Designing a Minibinder Against a DUF523 Domain Protein

The target is a DUF523 domain-containing protein from Candidatus Cloacimonadota, or possibly one domain of it: MKEIILVSACLLGLRCCYNECNNTDQLILDLRKKCILIPVCPEQLGGMQTPRPPSFFIKGDGSQTLEGIDNLINDRNENVSSHFRKGSEEALKICRLFNIKTAILKDKSPSCGTHQIYLKEKLTKGMGVTATILKFNGIRVMSENDIRRPDERKN

The starting design is a 67-residue minibinder with three helices: NKFDIALEMYKSILTPEEYIEDLKDIIEILEEFREKGEIEYKDLEEFDEFLEKLKEELEEVEEEFNN

Computed backbone of the complex, before any changes:
């Protein structure tokens, strides 16, 4: 019986990131041989458009966002924290409906960052809003690099 | 909610045959979890509605693919 896994949609070829580029990852696509991959874009699920201004944290990471701190702005100085919070909640609901126990998320993203996020302009250790809510609700969260051997990892 | 958006994303990255195959596998997997009582009580009513939506989606896509 195949496992059902949540995957950041851009890793599967969807052009849903803020600038319409994608981060298609062939190793993750190859997992379709053994797994069922459910794509999500938490920022779109939270009501944000594509394309959209890039977003970053001004304080802390996704854990503060989920505690109610409005710590995400875009480069037009608009607060977008509620969109990220809503998207994270929708992603968790999808996990529960599909009985998903594992998510592979795009690192460095303010929604999906697993090990790193941007604090202002600086790449910093921390977790995105969706990565945080999934992890704290018992879902194993991995990045695209966590599924790789050390000599195959991307920067 | 935003479930329909998620299904549209899913459908957009697959061929019709791949999508149909995945939907069949998902429904079988989720029915097994339901039968084994591995779905939480609060989620059970919402889960059953979701499972019915997946079955309806499969029927619709199969009709489109075969016609």
């Amino acid at each position: 019986m195949k496992e059902i896994i949540l995957v950041s949609a851009c890793l599967l070829g969807l052009r849903c990131c803020y600038n319409e580029c994608n981060n298609t990852d062939q190793l993750i696509l190859d997992l379709r041989k053994k797994c069922i991959l459910i794509p999500v874009c938490p920022e779109q699920l939270g009501g944000m458009q594509t394309p959209r201004p890039p977003s970053f944290f001004i304080k802390g990471d996704g854990s503060q966002t989920l505690e109610g701190i409005d710590n995400l702005i875009n480069d037009r100085n608009e607060n977008v924290s509620s969109h990220f919070r809503k998207g994270s909640e929708e992603a968790l609901k999808i996990c529960r409906l599909f009985n998903i126990k594992t998510a592979i998320l795009k690192d460095k993203s303010p929604s999906c960052g697993t090990h790193q996020i941007y604090l202002k302009e600086k790449l910093t250790k921390g977790m995105g809003v969706t990565a945080t809510i999934l992890k704290f609700n018992g879902i194993r969260v991995m990045s695209e690099n966590d599924i790789r051997r050390p000599d195959e990892r991307k920067n | 909610n935003k479930f329909d958006i998620a299904l549209e994303m899913y459908k957009s990255i697959l061929t019709p045959e791949e999508y149909i195959e995945d939907l069949k596998d998902i429904i079988e997997i989720l029915e097994e979890f339901r039968e084994k009582g591995e779905i939480e009580y609060k989620d059970l009513e919402e889960f059953d509605e979701f499972l019915e939506k997946l079955k309806e989606e499969l029927e619709e896509v199969e009709e489109e693919f075969n016609n």

The site on the target is largely hydrophobic. It includes strand residues Ile4 and Ile36 through Val40, the nearby Leu14 and Leu45, and a helix carrying Ile94, Leu97 and Phe98. Charged residues such as Lys2, Arg32, Glu90 and Lys93 lie around it. All structures and binding effects here come from prediction, not measurement.

Every mutation is in the binder. Each variant is compared with its parent, the best design up to that point.

We begin with tyrosine 10 to tryptophan together with glutamate 32 to proline. The complex between the target and this variant is predicted to be less tight than the parent's. In the first helix, Tyr10 lies against target Ile38 and Pro39, and the larger tryptophan keeps both while reaching target Phe98. In the second helix, proline gives up the glutamate's contact with target Met1. Proline lacks a backbone amide hydrogen and tends to disrupt helices, so it is the natural suspect, but the two effects cannot be separated. We keep the parent.

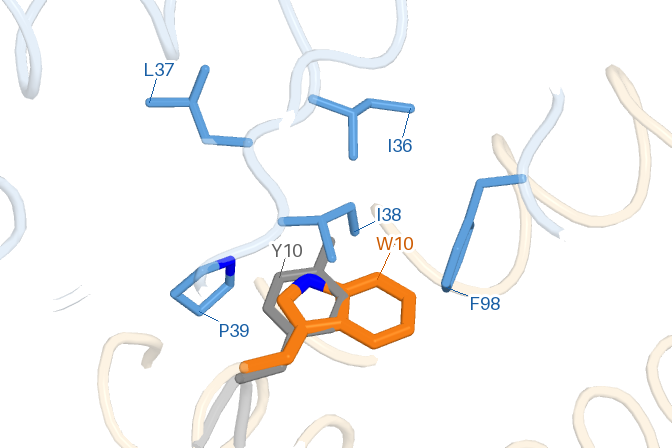
Tyrosine 10 to tryptophan beside target Ile38, Pro39 and Phe98, with the old side chain in gray, the new one in orange and target residues in blue. The close-ups each come from a single predicted structure, whose polar contacts are dashed; the description keeps to bonds found in a majority of the models.

The next variant combines lysine 2 to alanine with leucine 30 to proline. By the model's reckoning, it is a much weaker binder than the parent. Binder Lys2 touches target Leu45 and Glu90 and hydrogen bonds to the Leu45 backbone, whereas alanine retains only Glu90. Leu30 rests on target Phe98, and proline loses that contact. Removing hydrophobic packing while straining the second helix could explain the drop, though this pair cannot apportion the blame. Neither mutation is kept.

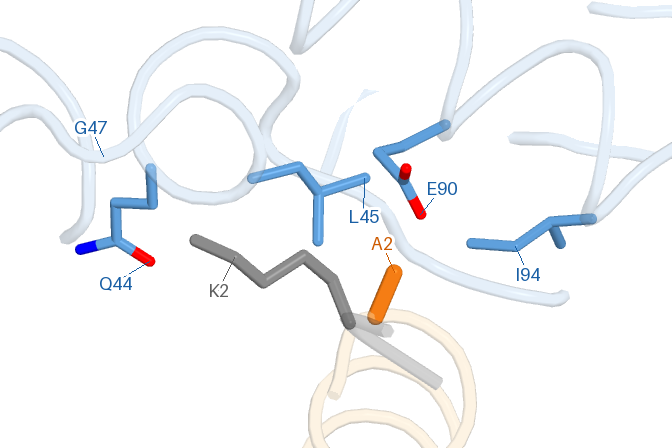
Lysine 2 to alanine, near target Leu45, Glu90 and Ile94.

Once phenylalanine 50 is changed to arginine, the modelled interaction with the target is badly undermined. From the third helix, Phe50 covers target Leu97 and Phe98. Arginine reaches only Leu97, and the salt bridge from binder Glu46 to target Lys93 disappears too. A charged group is costly to bury, so this patch probably needs a nonpolar partner. Phe50 stays.

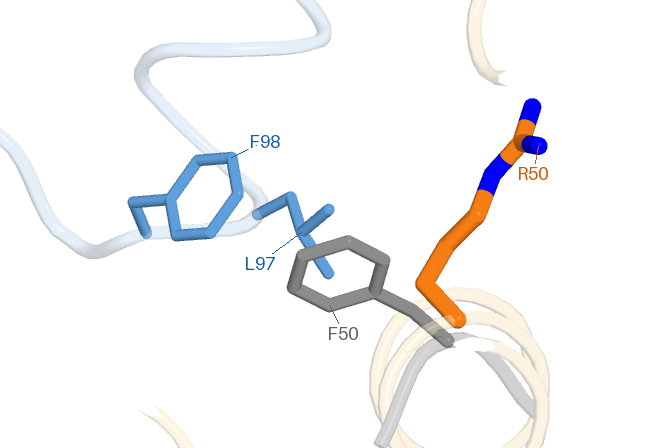
Phenylalanine 50 to arginine, with target Leu97 and Phe98.

Scoring phenylalanine 47 to alanine suggests poorer binding to the target. Phe47, also in the third helix, only grazes target Leu97, and alanine makes no lasting contact. The other losses are indirect: binder Phe3 leaves target Phe98, and binder Glu46 loses its salt bridge to target Lys93. We can infer that the ring helps position its neighbors, and it is retained.

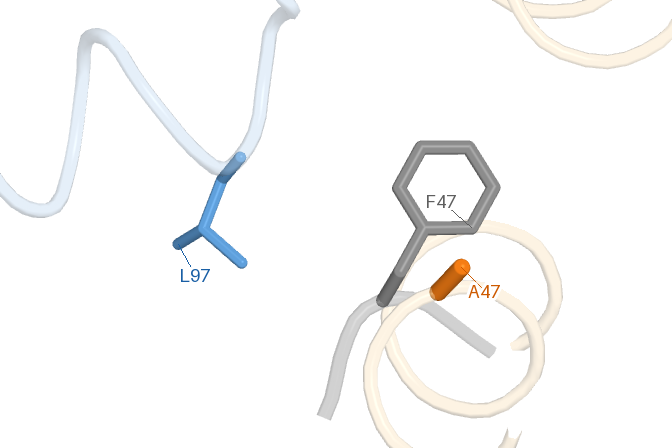
Phenylalanine 47 to alanine, next to target Leu97.

All told, the leucine 14 to lysine variant is expected to bind the target far more weakly. Leu14, in the loop after the first helix, lies against target Arg32, which lysine scarcely reaches. Binder Asp22 also loses its salt bridge to that arginine, and binder Ile13 comes off target Pro39. Leucine can pack along the hydrocarbon part of an arginine, while lysine brings a like charge that plausibly unsettles the region. The parent stands.

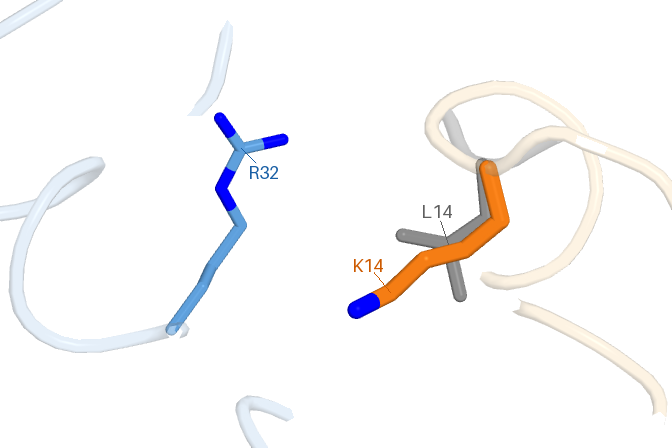
Leucine 14 to lysine, beside target Arg32.

Per the model, isoleucine 29 to glutamine with isoleucine 39 to valine probably boosts affinity for the target. In the second helix, Ile29 touches target Met1, Lys2 and Ile4. Glutamine still packs against Met1 and Ile4, and adds a hydrogen bond to the backbone of target Lys2. Its nonpolar stem and amide tip suit a spot where hydrophobic side chains adjoin accessible backbone. In the binder's second loop, valine loses the faint contact of Ile39 with target Asn99. The new hydrogen bond is an attractive explanation, but neither mutation is tested alone, and other contacts shift, with binder Lys2 losing its bond to target Leu45. This variant becomes the parent.

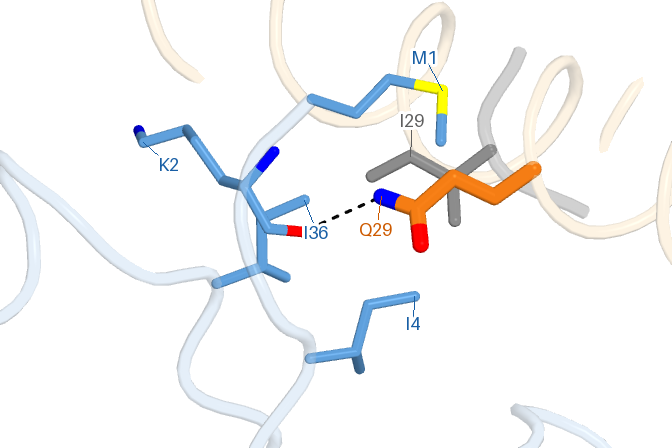
Isoleucine 29 to glutamine, among target Met1, Lys2, Ile4 and Ile36.

With methionine 9 changed to alanine, the complex is predicted to be about as tight as the parent's. From the first helix, Met9 spreads over target Ala9, Leu14, Pro39 and Val40, while alanine touches only Pro39. The contacts do not explain why so much can be removed at so little cost, a reminder that touching the target need not mean contributing much. With no gain, we keep methionine.

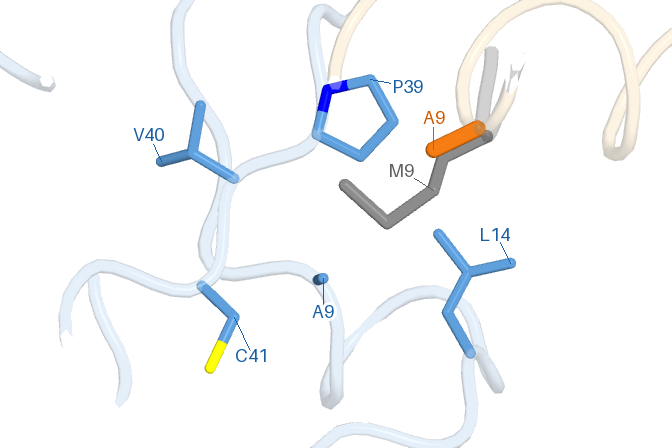
Methionine 9 to alanine, with target Ala9, Leu14, Pro39, Val40 and Cys41.

By the model's reckoning, the phenylalanine 3 to glutamate variant is a stronger binder than the parent. Both side chains, near the start of the first helix, touch target Leu97, and no new salt bridge appears. An unfavorable approach between binder Lys2 and target Lys86 goes away, although binder Met9 also loses target Val40. A negative charge may suit this lysine-bearing edge of the site, and glutamate is generally favorable at a helix's amino end, but the contacts leave the cause open. Glu3 joins Gln29 and Val39 in the new parent.

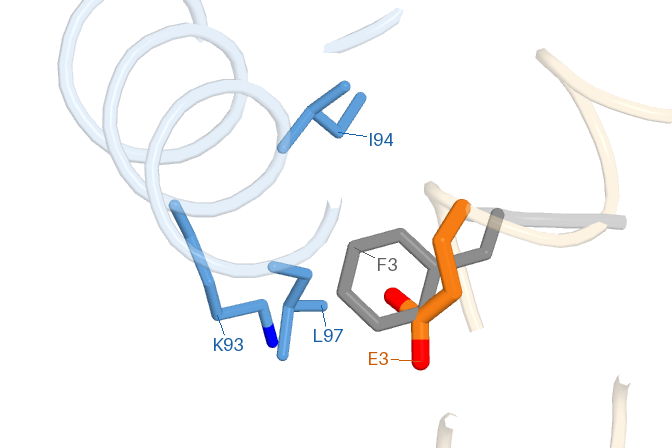
Phenylalanine 3 to glutamate, near target Lys93, Ile94 and Leu97.

Once glutamate 17 to lysine and aspartate 22 to glutamine are both made, the predicted interaction is undermined. Both lie in the second helix, and position 17 has no persistent target contact either way. In this parent, Asp22 forms a salt bridge with target Lys2 and touches target Ile36. Glutamine keeps only Ile36, and binder Ile13 slips off target Arg32. The lost charge pair is a likely cause, although both mutations make the binder less negative near a basic part of the target. We discard the pair.

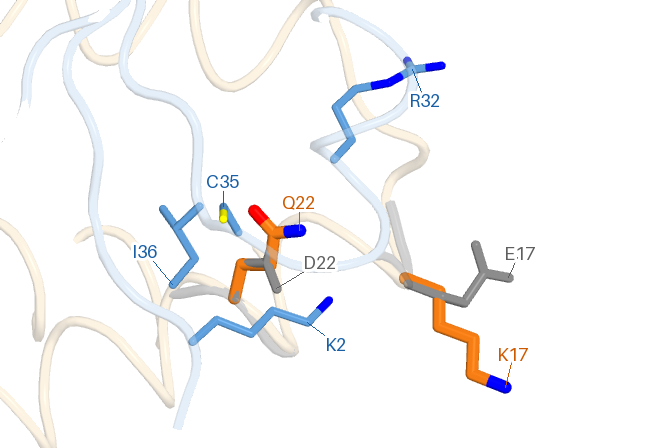
Aspartate 22 to glutamine and glutamate 17 to lysine, with target Lys2, Arg32 and Ile36.

Scoring alanine 6 to glutamine with phenylalanine 47 to glutamate suggests poorer binding. In the first helix, Ala6 sits just within reach of target Ile38, Pro39 and Ile94. Glutamine packs against both isoleucines and hydrogen bonds to the Pro39 backbone, while Glu47 only brushes target Arg96 and Leu97. The result agrees with the earlier cost of removing the ring at 47, but burying an amide at 6 could also contribute. A new hydrogen bond does not guarantee a better design, and the parent is unchanged.

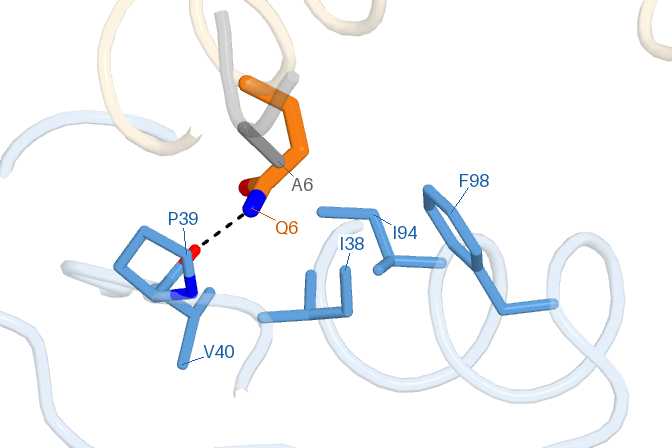
Alanine 6 to glutamine, among target Ile38, Pro39, Val40, Ile94 and Phe98.

All told, the leucine 30 to phenylalanine variant is computed to bind much more weakly. Either residue contacts target Phe98, but with the ring in place, binder Ile26 loses target Ile4 and the salt bridge from binder Glu46 to target Lys93 breaks. The bulkier side chain probably displaces the helices around it, so hydrophobicity alone is not enough here. Leu30 stays.

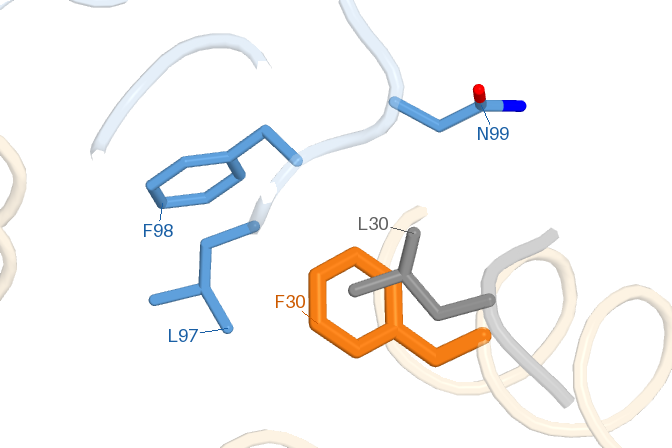
Leucine 30 to phenylalanine, beside target Leu97, Phe98 and Asn99.

Per the model, lysine 2 to alanine on its own probably leaves affinity about where it is. Alanine keeps the lysine's contacts with target Leu45 and Glu90 and adds Ile94, so the long charged side chain seems dispensable. This points to Pro30 as the main problem in the earlier pair, with the caution that the parent has since changed. The mutation is not adopted.

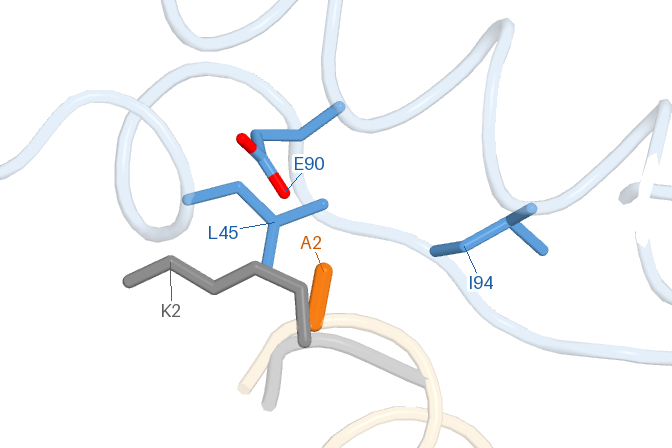
Lysine 2 to alanine, with target Leu45, Glu90 and Ile94.

The complex between the target and the variant carrying phenylalanine 47 to tyrosine and valine 61 to alanine is predicted to be about as tight as the parent's. Tyrosine grazes target Leu97 just as phenylalanine does, and position 61, farther along the third helix, makes no stable target contact. Binder Glu40 gains salt bridges to target Arg96 and Lys101 without evident benefit. Set beside alanine and glutamate, tyrosine suggests that an aromatic ring is what matters at 47. We continue with the same parent.

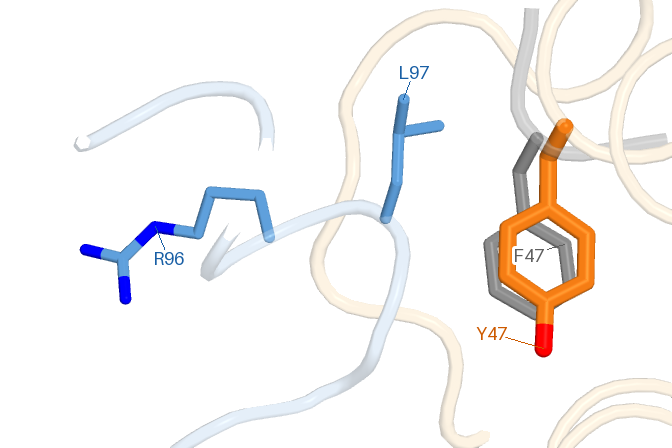
Phenylalanine 47 to tyrosine, near target Arg96 and Leu97.

By the model's reckoning, lysine 2 to serine with methionine 9 to leucine gives roughly as good a binder as the parent. Serine keeps target Leu45 and Glu90, reaches Ile94 and hydrogen bonds to Glu90. Leucine holds target Leu14 and Pro39 but loses Ala9. Both positions have already accepted alanine, so the simplest reading is that both are permissive. Neither mutation is carried forward.

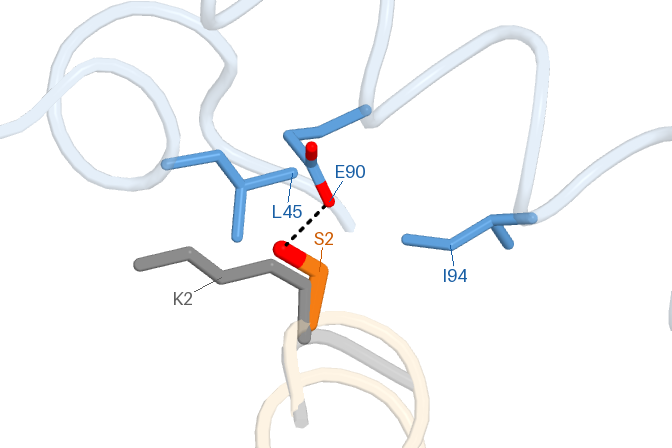
Lysine 2 to serine, next to target Leu45, Glu90 and Ile94.

Once lysine 42 is changed to glutamate, the modelled interaction is essentially preserved. Neither side chain at this third-helix position holds a contact with the target, which probably explains why reversing the charge matters so little. Lys42 remains.

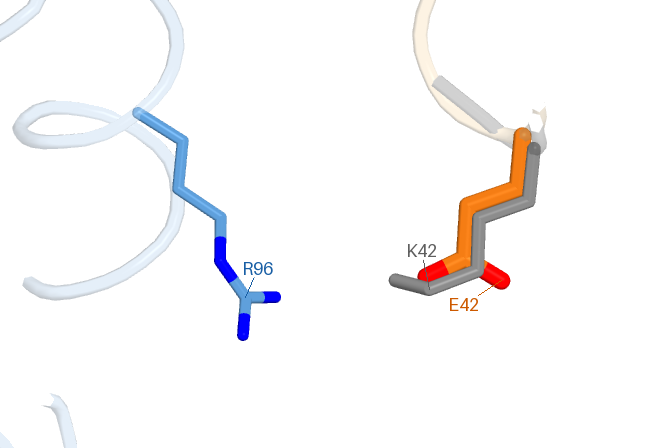
Lysine 42 to glutamate, with target Arg96.

Scoring glutamine 29 to leucine together with leucine 30 to isoleucine suggests much poorer binding. Leu29 still touches target Met1 and Ile4 but cannot hydrogen bond to the backbone of target Lys2, and binder Asp25 loses its own bond to that backbone. Ile30 still meets target Phe98, though branching close to the backbone changes its shape and suits a helix less well. Either mutation, or both, could be responsible, and neither is kept.

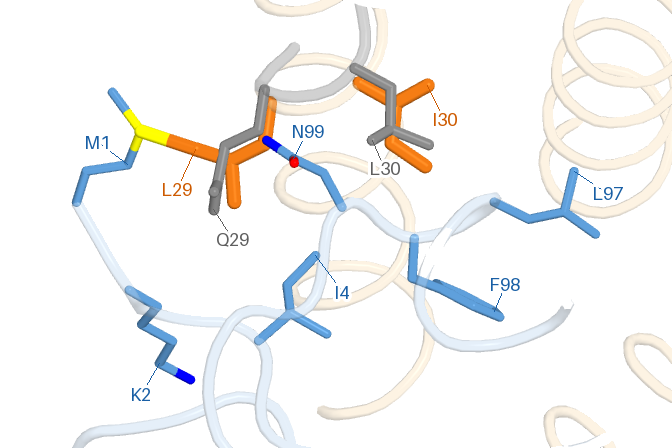
Glutamine 29 to leucine and leucine 30 to isoleucine, with target Met1, Lys2, Ile4 and Phe98.

The best design overall therefore carries phenylalanine 3 to glutamate, isoleucine 29 to glutamine and isoleucine 39 to valine, and it is predicted to bind far better than the starting design. Its sequence is: NKEDIALEMYKSILTPEEYIEDLKDIIEQLEEFREKGEVEYKDLEEFDEFLEKLKEELEEVEEEFNN

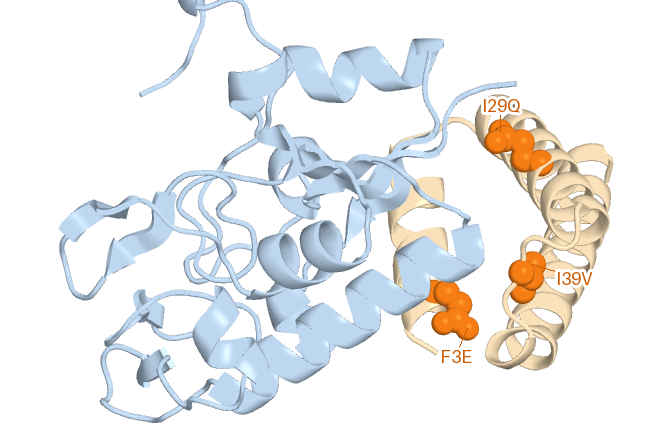
The whole final complex, with the target in pale blue, the binder in pale orange and the side chains that differ from the start as orange spheres.

What does this target want from a binder? The predictions favor closely fitted nonpolar side chains over target Leu97 and Phe98, namely phenylalanine at binder position 50 and leucine at 30, supported by an aromatic ring at 47. They also favor leucine at 14, near target Arg32. Binder Tyr10 and Ile26 cover the target's strand residues, and binder Glu46 pairs with target Lys93, though none of these is probed alone.

At the edges, the predictions favor glutamate at binder position 3. On the evidence of paired mutations, they also favor aspartate at 22, facing the charge of target Lys2, and glutamine at 29, bonding to its backbone. Binder positions 2, 9 and 42 tolerate the substitutions tried in the later parents. The changes to avoid are positive charge at 14 or 50, extra bulk at 30, loss of the ring at 47 and, most likely, proline within the second helix.